The target is a NUDIX domain-containing protein from Macrococcus, and the sequence used here may be a single domain of it.

Target sequence: MEFIDQLGHQVVLKKEEPVHDHVLVIALYQNQFVLTHHQIRGIEFPGGKREIGETTFDAAHRELYEETGGRAVSMDYITTYTVFGETSFKKDVFLAQIDSIEDKADYMETWGPVVVNQLEDVKVHRSRLLDDACINYIVKEMISCGWIDD

Its binding site is built largely from loops, with contributions from several strands and a short stretch of helix. A helical minibinder of 79 residues lies across it.

Starting binder sequence: MEYLTLEEIKEKLEDIQYQMEENAKDPKKLLKIFYEFGRVRFIFYSNYGIDGSKELVDLIDDLTAMQDILMYKNGLEPF

Predicted complex (target, then binder):
């Protein structure tokens, strides 16, 4: 499956082994999306770069907690997408079911969680990643397949 | 939360635009500029909402597009 991102880069969506350097976490708390307000990019799904010694599952749990205070009771690998910019990178996409959201003093590069019933409820501060064609396709497919209740 | 007038916000956004252009190849300075842009953007929407000033919403959108290009060109791209 192929897309174009908002910077004009080709994006290829293909399920692979979840062993890549970056993660994106589609996080649900009581059937609500748990996003983060990144200080530079705006409101988007939690995610980031895997650290040395982590699996991508480890990175998914860590990024979710760091950026939202969310603690997942399940973390399921869904798919991988590749962005073909000047340098290519791959991002492993996870679905997280969250049991609790801790109020933290420091959310690192973000101002903490933003909890919404629908992605369209984010009216301002929208990260371009929240409008990304590939990411929105993944969310729509997860709703269509019953992984996310609408 | 800090209050700024629409004119004060406009002045800060114009300075941010100038600083992005002047430092377009300096990723360390760009990151500082990007954090300041995020702060000013947050103040604007918190104080005035999306209907507060079409001029400033349009400027913020233009600067957001410039930020994304500069992040890409300087190896600061979002992941």
């Amino acid at each position: 499956m192929e897309f174009i991102d908002q910077l004009g880069h080709q994006v290829v969506l293909k399920k692979e082994e979840p062993v890549h350097d970056h993660v994106l976490v589609i996080a649900l708390y009581q059937n609500q999306f748990v996003l983060t307000h990144h200080q530079i990019r705006g409101i988007e799904f939690p995610g980031g770069k895997r650290e040395i010694g982590e699996t991508t599952f480890d990175a998914a749990h860590r990024e979710l907690y760091e950026e939202t205070g969310g603690r997942a009771v399940s973390m399921d690998y869904i798919t991988t997408y590749t962005v073909f910019g000047e340098t290519s990178f791959k991002k492993d996409v996870f679905l997280a079911q969250i049991d609790s959201i801790e109020d933290k003093a420091d959310y690192m590069e973000t101002w903490g969680p933003v909890v919404v019933n629908q992605l369209e409820d984010v009216k301002v501060h929208r990260s371009r990643l929240l409008d990304d064609a590939c990411i929105n396709y993944i969310v729509k497919e997860m709703i269509s397949c019953g992984w996310i209740d609408d | 939360m800090e209050y700024l007038t629409l004119e004060e916000i406009k002045e800060k956004l114009e300075d941010i635009q100038y600083q992005m252009e002047e430092n377009a190849k300096d990723p360390k300075k760009l990151l500082k500029i990007f954090y300041e842009f995020g702060r000013v953007r947050f103040i604007f929407y918190s104080n005035y909402g999306i209907d507060g000033s079409k001029e400033l919403v349009d400027l913020i959108d233009d600067l957001t597009a410039m930020q994304d290009i500069l992040m890409y060109k300087n190896g600061l791209e979002p992941f």

Target I40, a loop residue, is surrounded by binder F34, Y35 and R41 from the second helix and binder Q67 and M71 from the third. Further along the second helix and into the next loop, binder F42, Y45 and I50 cover a patch made of target H37, W111, V124 and H125. Toward the binder's C-terminus, D68 pairs with target R128, Y72 reaches target H9 and E86, and F79 rests on target F89.

Each candidate is made from the running best and compared with it. All structures and changes in binding described here are computed predictions rather than experimental observations.

The first candidate carries F34I, at a position in the binder's second helix where the phenylalanine ring lies against target I40. Predicted affinity is much lower. The binder can no longer be placed on the target with confidence, so there are no new contacts to interpret. Isoleucine is still hydrophobic, but it branches close to the backbone, and that shape may suit the helix or the fit against target I40 poorly. The starting design remains the running best.

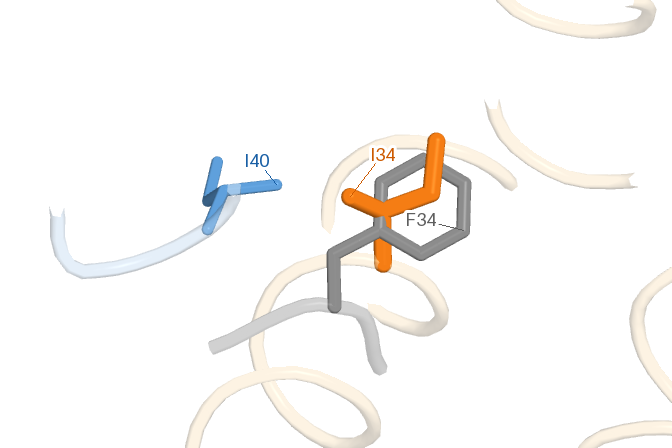
Binder swap F34I is shown beside target I40, with the old side chain in gray, the new one in orange and the target in blue. Dashes in these pictures mark polar contacts in a single prediction; the text counts only contacts that most of the models share.

The next swap is E77D, in the binder's C-terminal loop, where the glutamate only grazes target F89. This candidate has higher predicted affinity. The aspartate forms a salt bridge with target R128. Both side chains are negatively charged, so the gain probably comes from geometry: with one methylene fewer, the carboxylate seems better placed to meet the arginine. E77D is carried forward in the new running best.

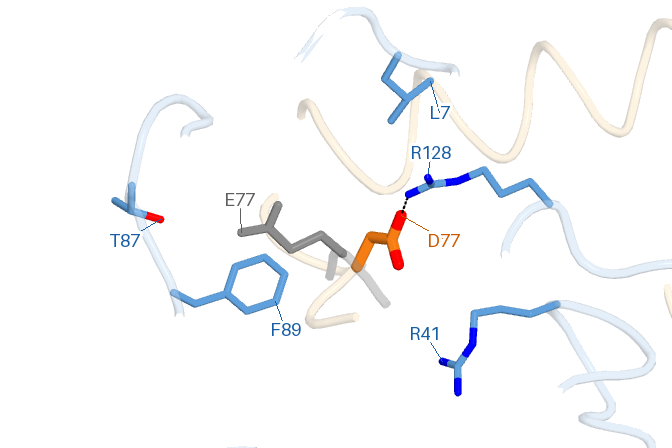
Binder swap E77D is shown with target L7, R41, T87, F89 and R128.

F34H replaces the binder phenylalanine that leans on target I40 with a smaller ring containing nitrogen. Predicted affinity falls far below that of the running best, and no reliable bound arrangement emerges. Histidine is considerably more polar than phenylalanine, which likely makes it a poor partner for the hydrocarbon side chain of an isoleucine. The swap is dropped.

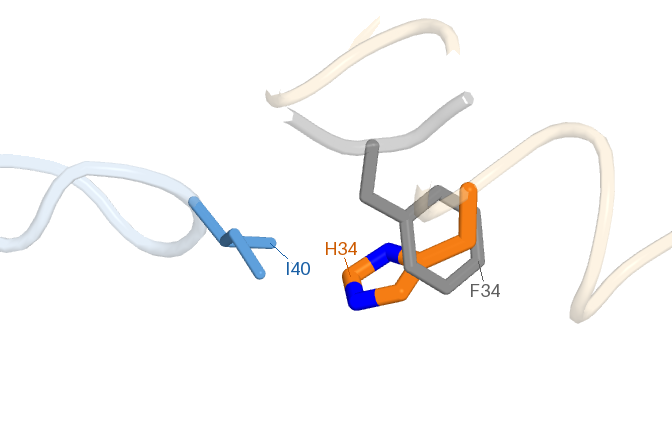
Binder swap F34H is shown next to target I40.

At the same position, F34Y keeps the six-membered ring that touches target I40 and adds a hydroxyl at its tip. The result is a much lower predicted affinity. The tyrosine still touches target I40, but further along the helix binder F42 loses its contact with target H125. The hydroxyl may be hard to accommodate, shifting the helix or paying a price for leaving water. F34 stays.

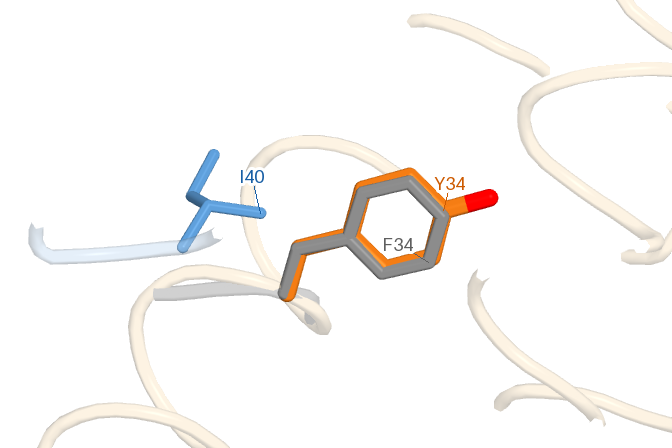
Binder swap F34Y is shown next to target I40.

Binder I50 sits in the loop after the second helix and rests against target V124. With I50E, predicted affinity is lower. The glutamate still reaches the valine, so a lost contact is not the explanation. More likely, a charged group is a less suitable neighbour for this nonpolar side chain than isoleucine is. The running best is unchanged.

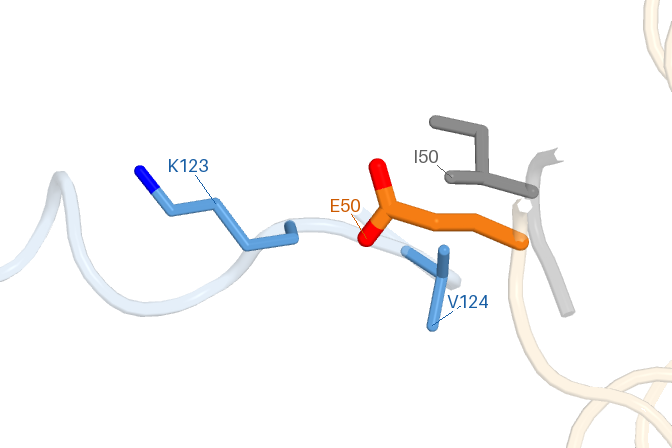
Binder swap I50E is shown with target K123 and V124.

F42W enlarges a ring in the binder's second helix that contacts target H37, W111 and H125. Predicted affinity drops sharply. The tryptophan keeps target H37 and W111 but not H125. Binder Y45 also loses that histidine, while binder R41 now touches it and forms a hydrogen bond to it. The bulkier ring appears to rearrange the patch at a cost that the new hydrogen bond does not repay, and the swap is set aside.

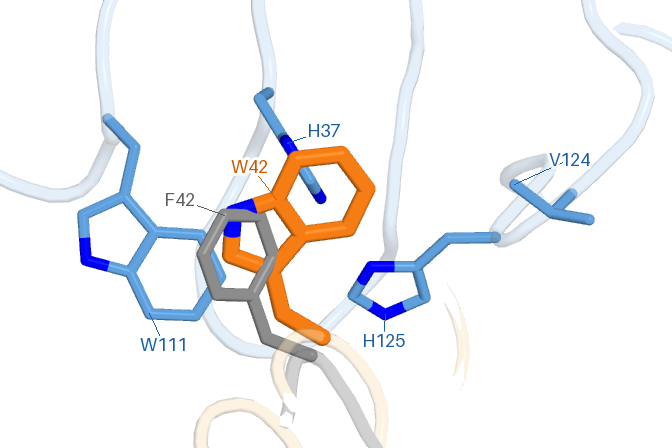
Binder swap F42W is shown with target H37, W111, V124 and H125.

In the third helix, binder Q67 both touches target I40 and makes a hydrogen bond to its backbone. Q67A trims this side chain to a methyl group. The candidate is far lower in predicted affinity, and its position on the target becomes uncertain. An alanine side chain has neither the reach nor the hydrogen-bonding ability of glutamine, which suggests that Q67 helps anchor the binder to this loop. The glutamine is retained.

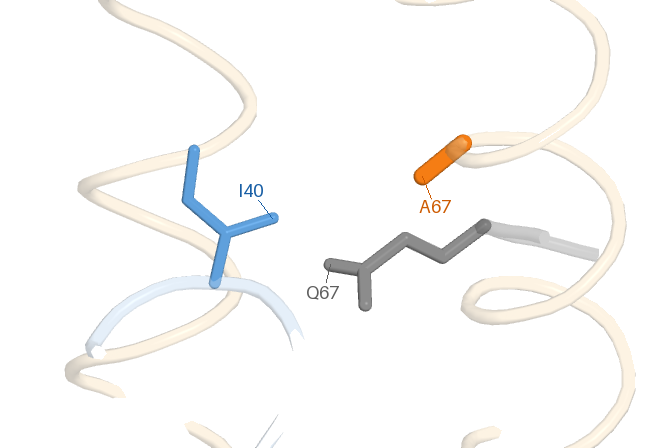
Binder swap Q67A is shown beside target I40.

The next candidate combines Q67R and M71E. These binder positions lie one helical turn apart, with the glutamine bonded to the backbone of target I40 and both side chains touching that residue. Predicted affinity is much lower, and there is no dependable model of the complex. Placing charges around a hydrophobic residue is plausibly costly, although the loss cannot be assigned to either swap alone. Neither is kept.

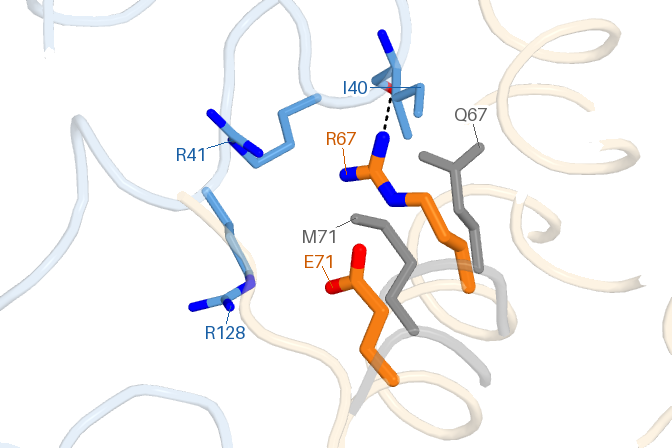
Binder swaps Q67R and M71E are shown with target I40, R41 and R128.

Y72N shortens a residue in the binder's third helix. In the running best, this tyrosine lies against target L7 and H9 and makes hydrogen bonds to H9 and to the backbone of target E86. Predicted affinity is about the same. The asparagine keeps only the contact with target L7, so the contacts do not account for the result. Perhaps the lost hydrogen bonds are worth little more than the bonds to water that replace them. The running best keeps Y72.

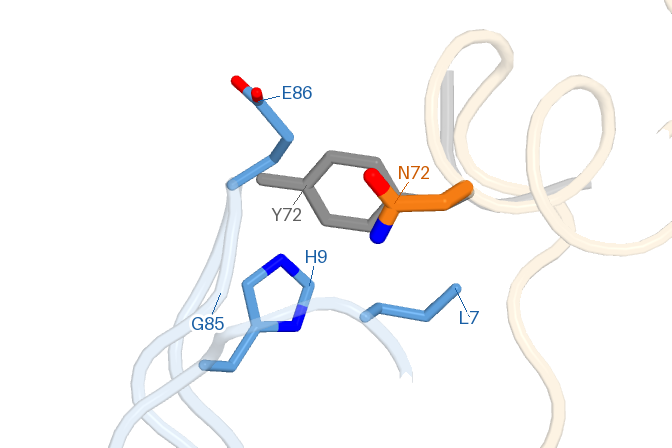
Binder swap Y72N is shown with target L7, H9, G85 and E86.

Binder D68, also in the third helix, touches target R128 and forms a salt bridge with it. D68N exchanges its carboxylate for a neutral amide of similar size. Predicted affinity comes out higher. The asparagine stays against the arginine, without the salt bridge. One possible reason is that binder D77 already supplies a countercharge, so a second acid nearby adds repulsion and a cost of shedding water for little return. D68N joins E77D in the running best.

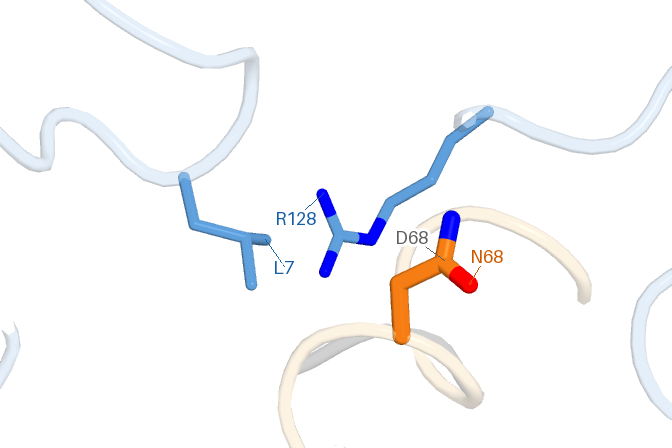
Binder swap D68N is shown with target L7 and R128.

P78N and F79A together alter the tip of the binder's C-terminal loop. The proline only brushes target H22, F89 and K91. The phenylalanine, in the current running best, lies against target R41 and L129 and makes a backbone hydrogen bond to target K91. Predicted affinity is essentially unchanged. The asparagine has the same glancing contacts as the proline, and the alanine still meets target R41 and L129, though the hydrogen bond is gone. The tail seems to depend little on these side chains, unless the swaps offset each other. Neither is carried forward.

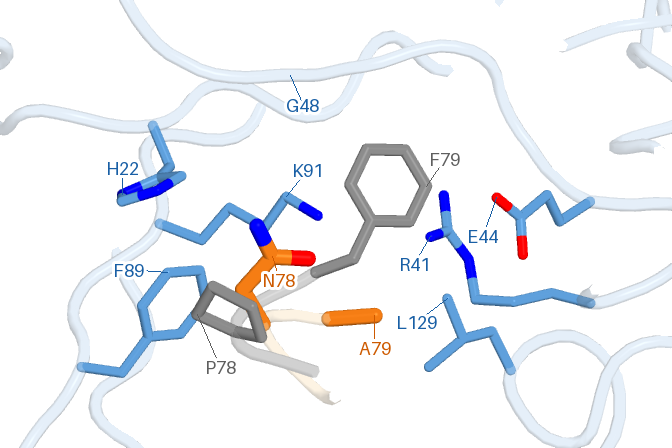
Binder swaps P78N and F79A are shown with target residues including H22, R41, F89, K91 and L129.

Another pair is Q67Y with P78I. Beforehand, binder Q67 bonds to the backbone of target I40, and binder P78 skims target H22, F89 and K91. This combination has much lower predicted affinity. The tyrosine preserves the hydrogen bond and touches target I40, while the isoleucine settles against target F89. Elsewhere, however, binder N68 loses target R128, binder M71 loses target R41, and binder Y72 loses its bond to the backbone of target E86. A large ring at position 67 may displace the third helix, but P78I could also contribute. Both swaps are discarded.

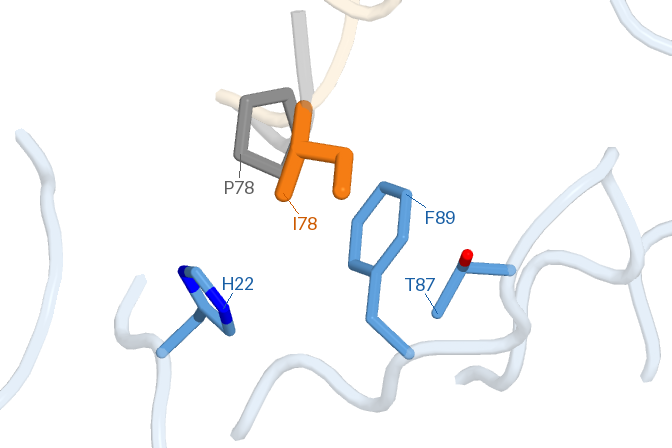
Binder swap P78I is shown with target H22, T87 and F89.

F79W puts a larger ring on the binder's terminal residue, where phenylalanine contacts target R41 and L129 and bonds through its backbone to target K91. There is no appreciable change in predicted affinity. The tryptophan lies against target F89 and K91 instead. As with the candidate containing alanine here, the likely reading is an adaptable tail with several comparable resting places. F79 stays in the running best.

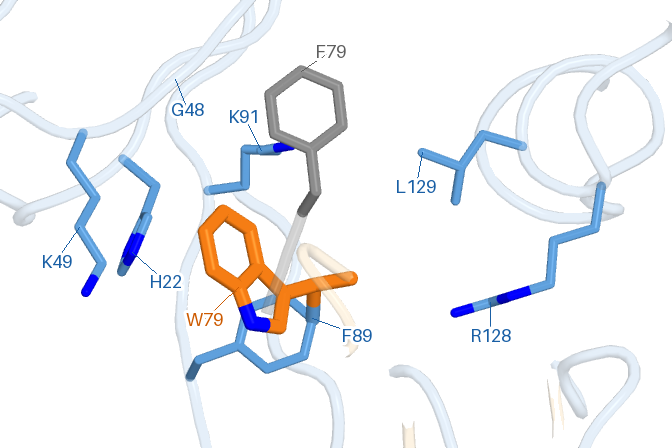
Binder swap F79W is shown with target residues including F89, K91, R128 and L129.

F34L exchanges the binder ring beside target I40 for an aliphatic side chain. Predicted affinity holds about level, and the leucine maintains the contact. An aromatic ring therefore seems unnecessary. Leucine and phenylalanine are both nonpolar and unbranched at the beta carbon, whereas isoleucine branches there and histidine and tyrosine bring polar groups. Those differences could explain the pattern, although the other swaps were made in earlier versions of the binder. The running best retains F34.

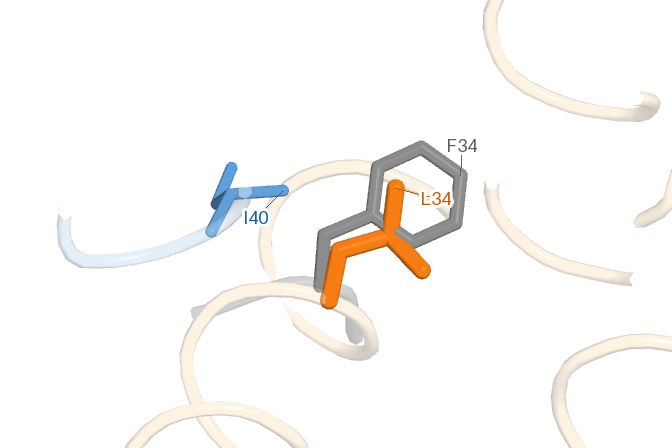
Binder swap F34L is shown next to target I40.

The next candidate pairs F42Q with T64V. Binder F42 contacts target H37, W111 and H125, while binder T64, in the third helix, has no consistent contact with the target. Predicted affinity is higher. The glutamine touches only target W111 and the valine finds no steady partner, so the contacts leave the gain unexplained. A slimmer, flexible side chain may suit a partly polar patch that tryptophan seemed to crowd, or the valine may improve the binder's own packing. Neither swap is tested alone, and both enter the running best.

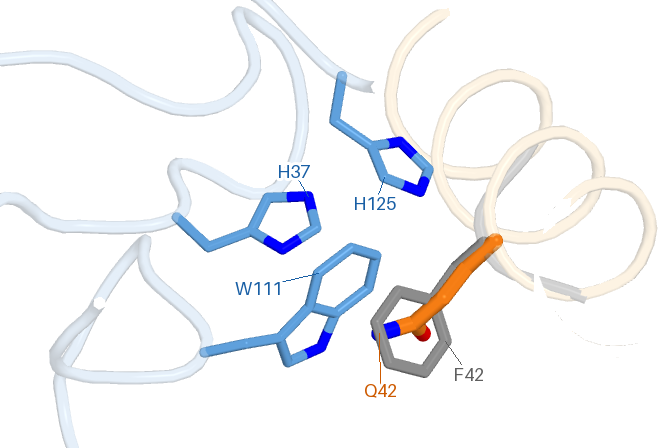
Binder swap F42Q is shown with target H37, W111 and H125.

Binder Y35, in the second helix, lies across target Q39 and I40. With Y35R, predicted affinity is lower. The arginine keeps the contact with target I40 but loses Q39. A flat ring probably covers this stretch of loop better than a flexible, charged side chain does, and the tyrosine stays.

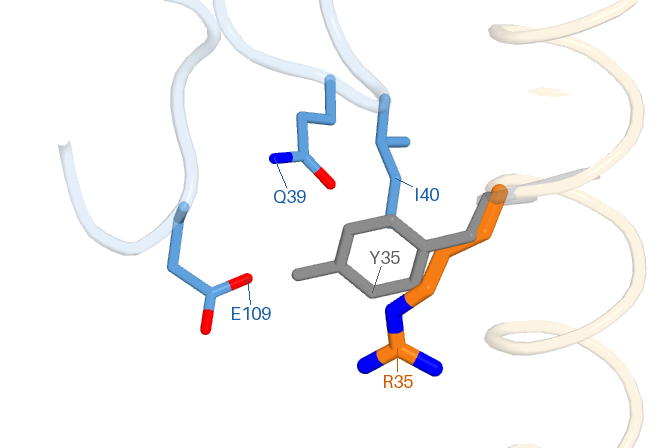
Binder swap Y35R is shown with target Q39, I40 and E109.

The best design overall carries F42Q, T64V, D68N and E77D. Its predicted affinity is much higher than that of the starting binder, and its interface is modelled with confidence.

Final binder sequence: MEYLTLEEIKEKLEDIQYQMEENAKDPKKLLKIFYEFGRVRQIFYSNYGIDGSKELVDLIDDLVAMQNILMYKNGLDPF

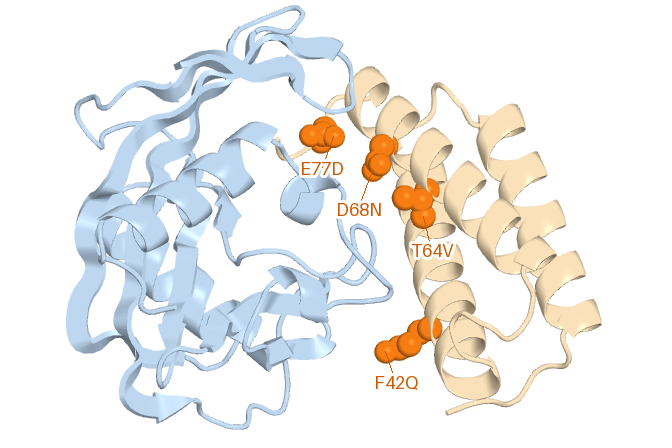
The whole final complex is shown with the target in pale blue, the binder in pale orange and the side chains that differ from the start as orange spheres.

The predictions favor, above all, a close fit around target I40. Binder position 34 suits phenylalanine or leucine, position 35 prefers tyrosine to arginine, and binder M71 adds nonpolar cover. Binder R41 and Q67 make hydrogen bonds to the backbone of that target residue, and every candidate that replaces Q67 has much lower predicted affinity. On the neighbouring patch, binder Y45 and the nonpolar I50 cover target V124, and glutamine at binder position 42, against target W111, is favored in combination with valine at 64.

Near target R128, the preferred arrangement is an aspartate at binder position 77 with a neutral asparagine at 68. Binder positions 72, 78 and 79 appear more forgiving, despite their contacts in the model. The predictions argue against polar rings or isoleucine at binder position 34, tryptophan at 42, truncation of Q67, and new charges facing the hydrophobic side chains of target I40 and V124.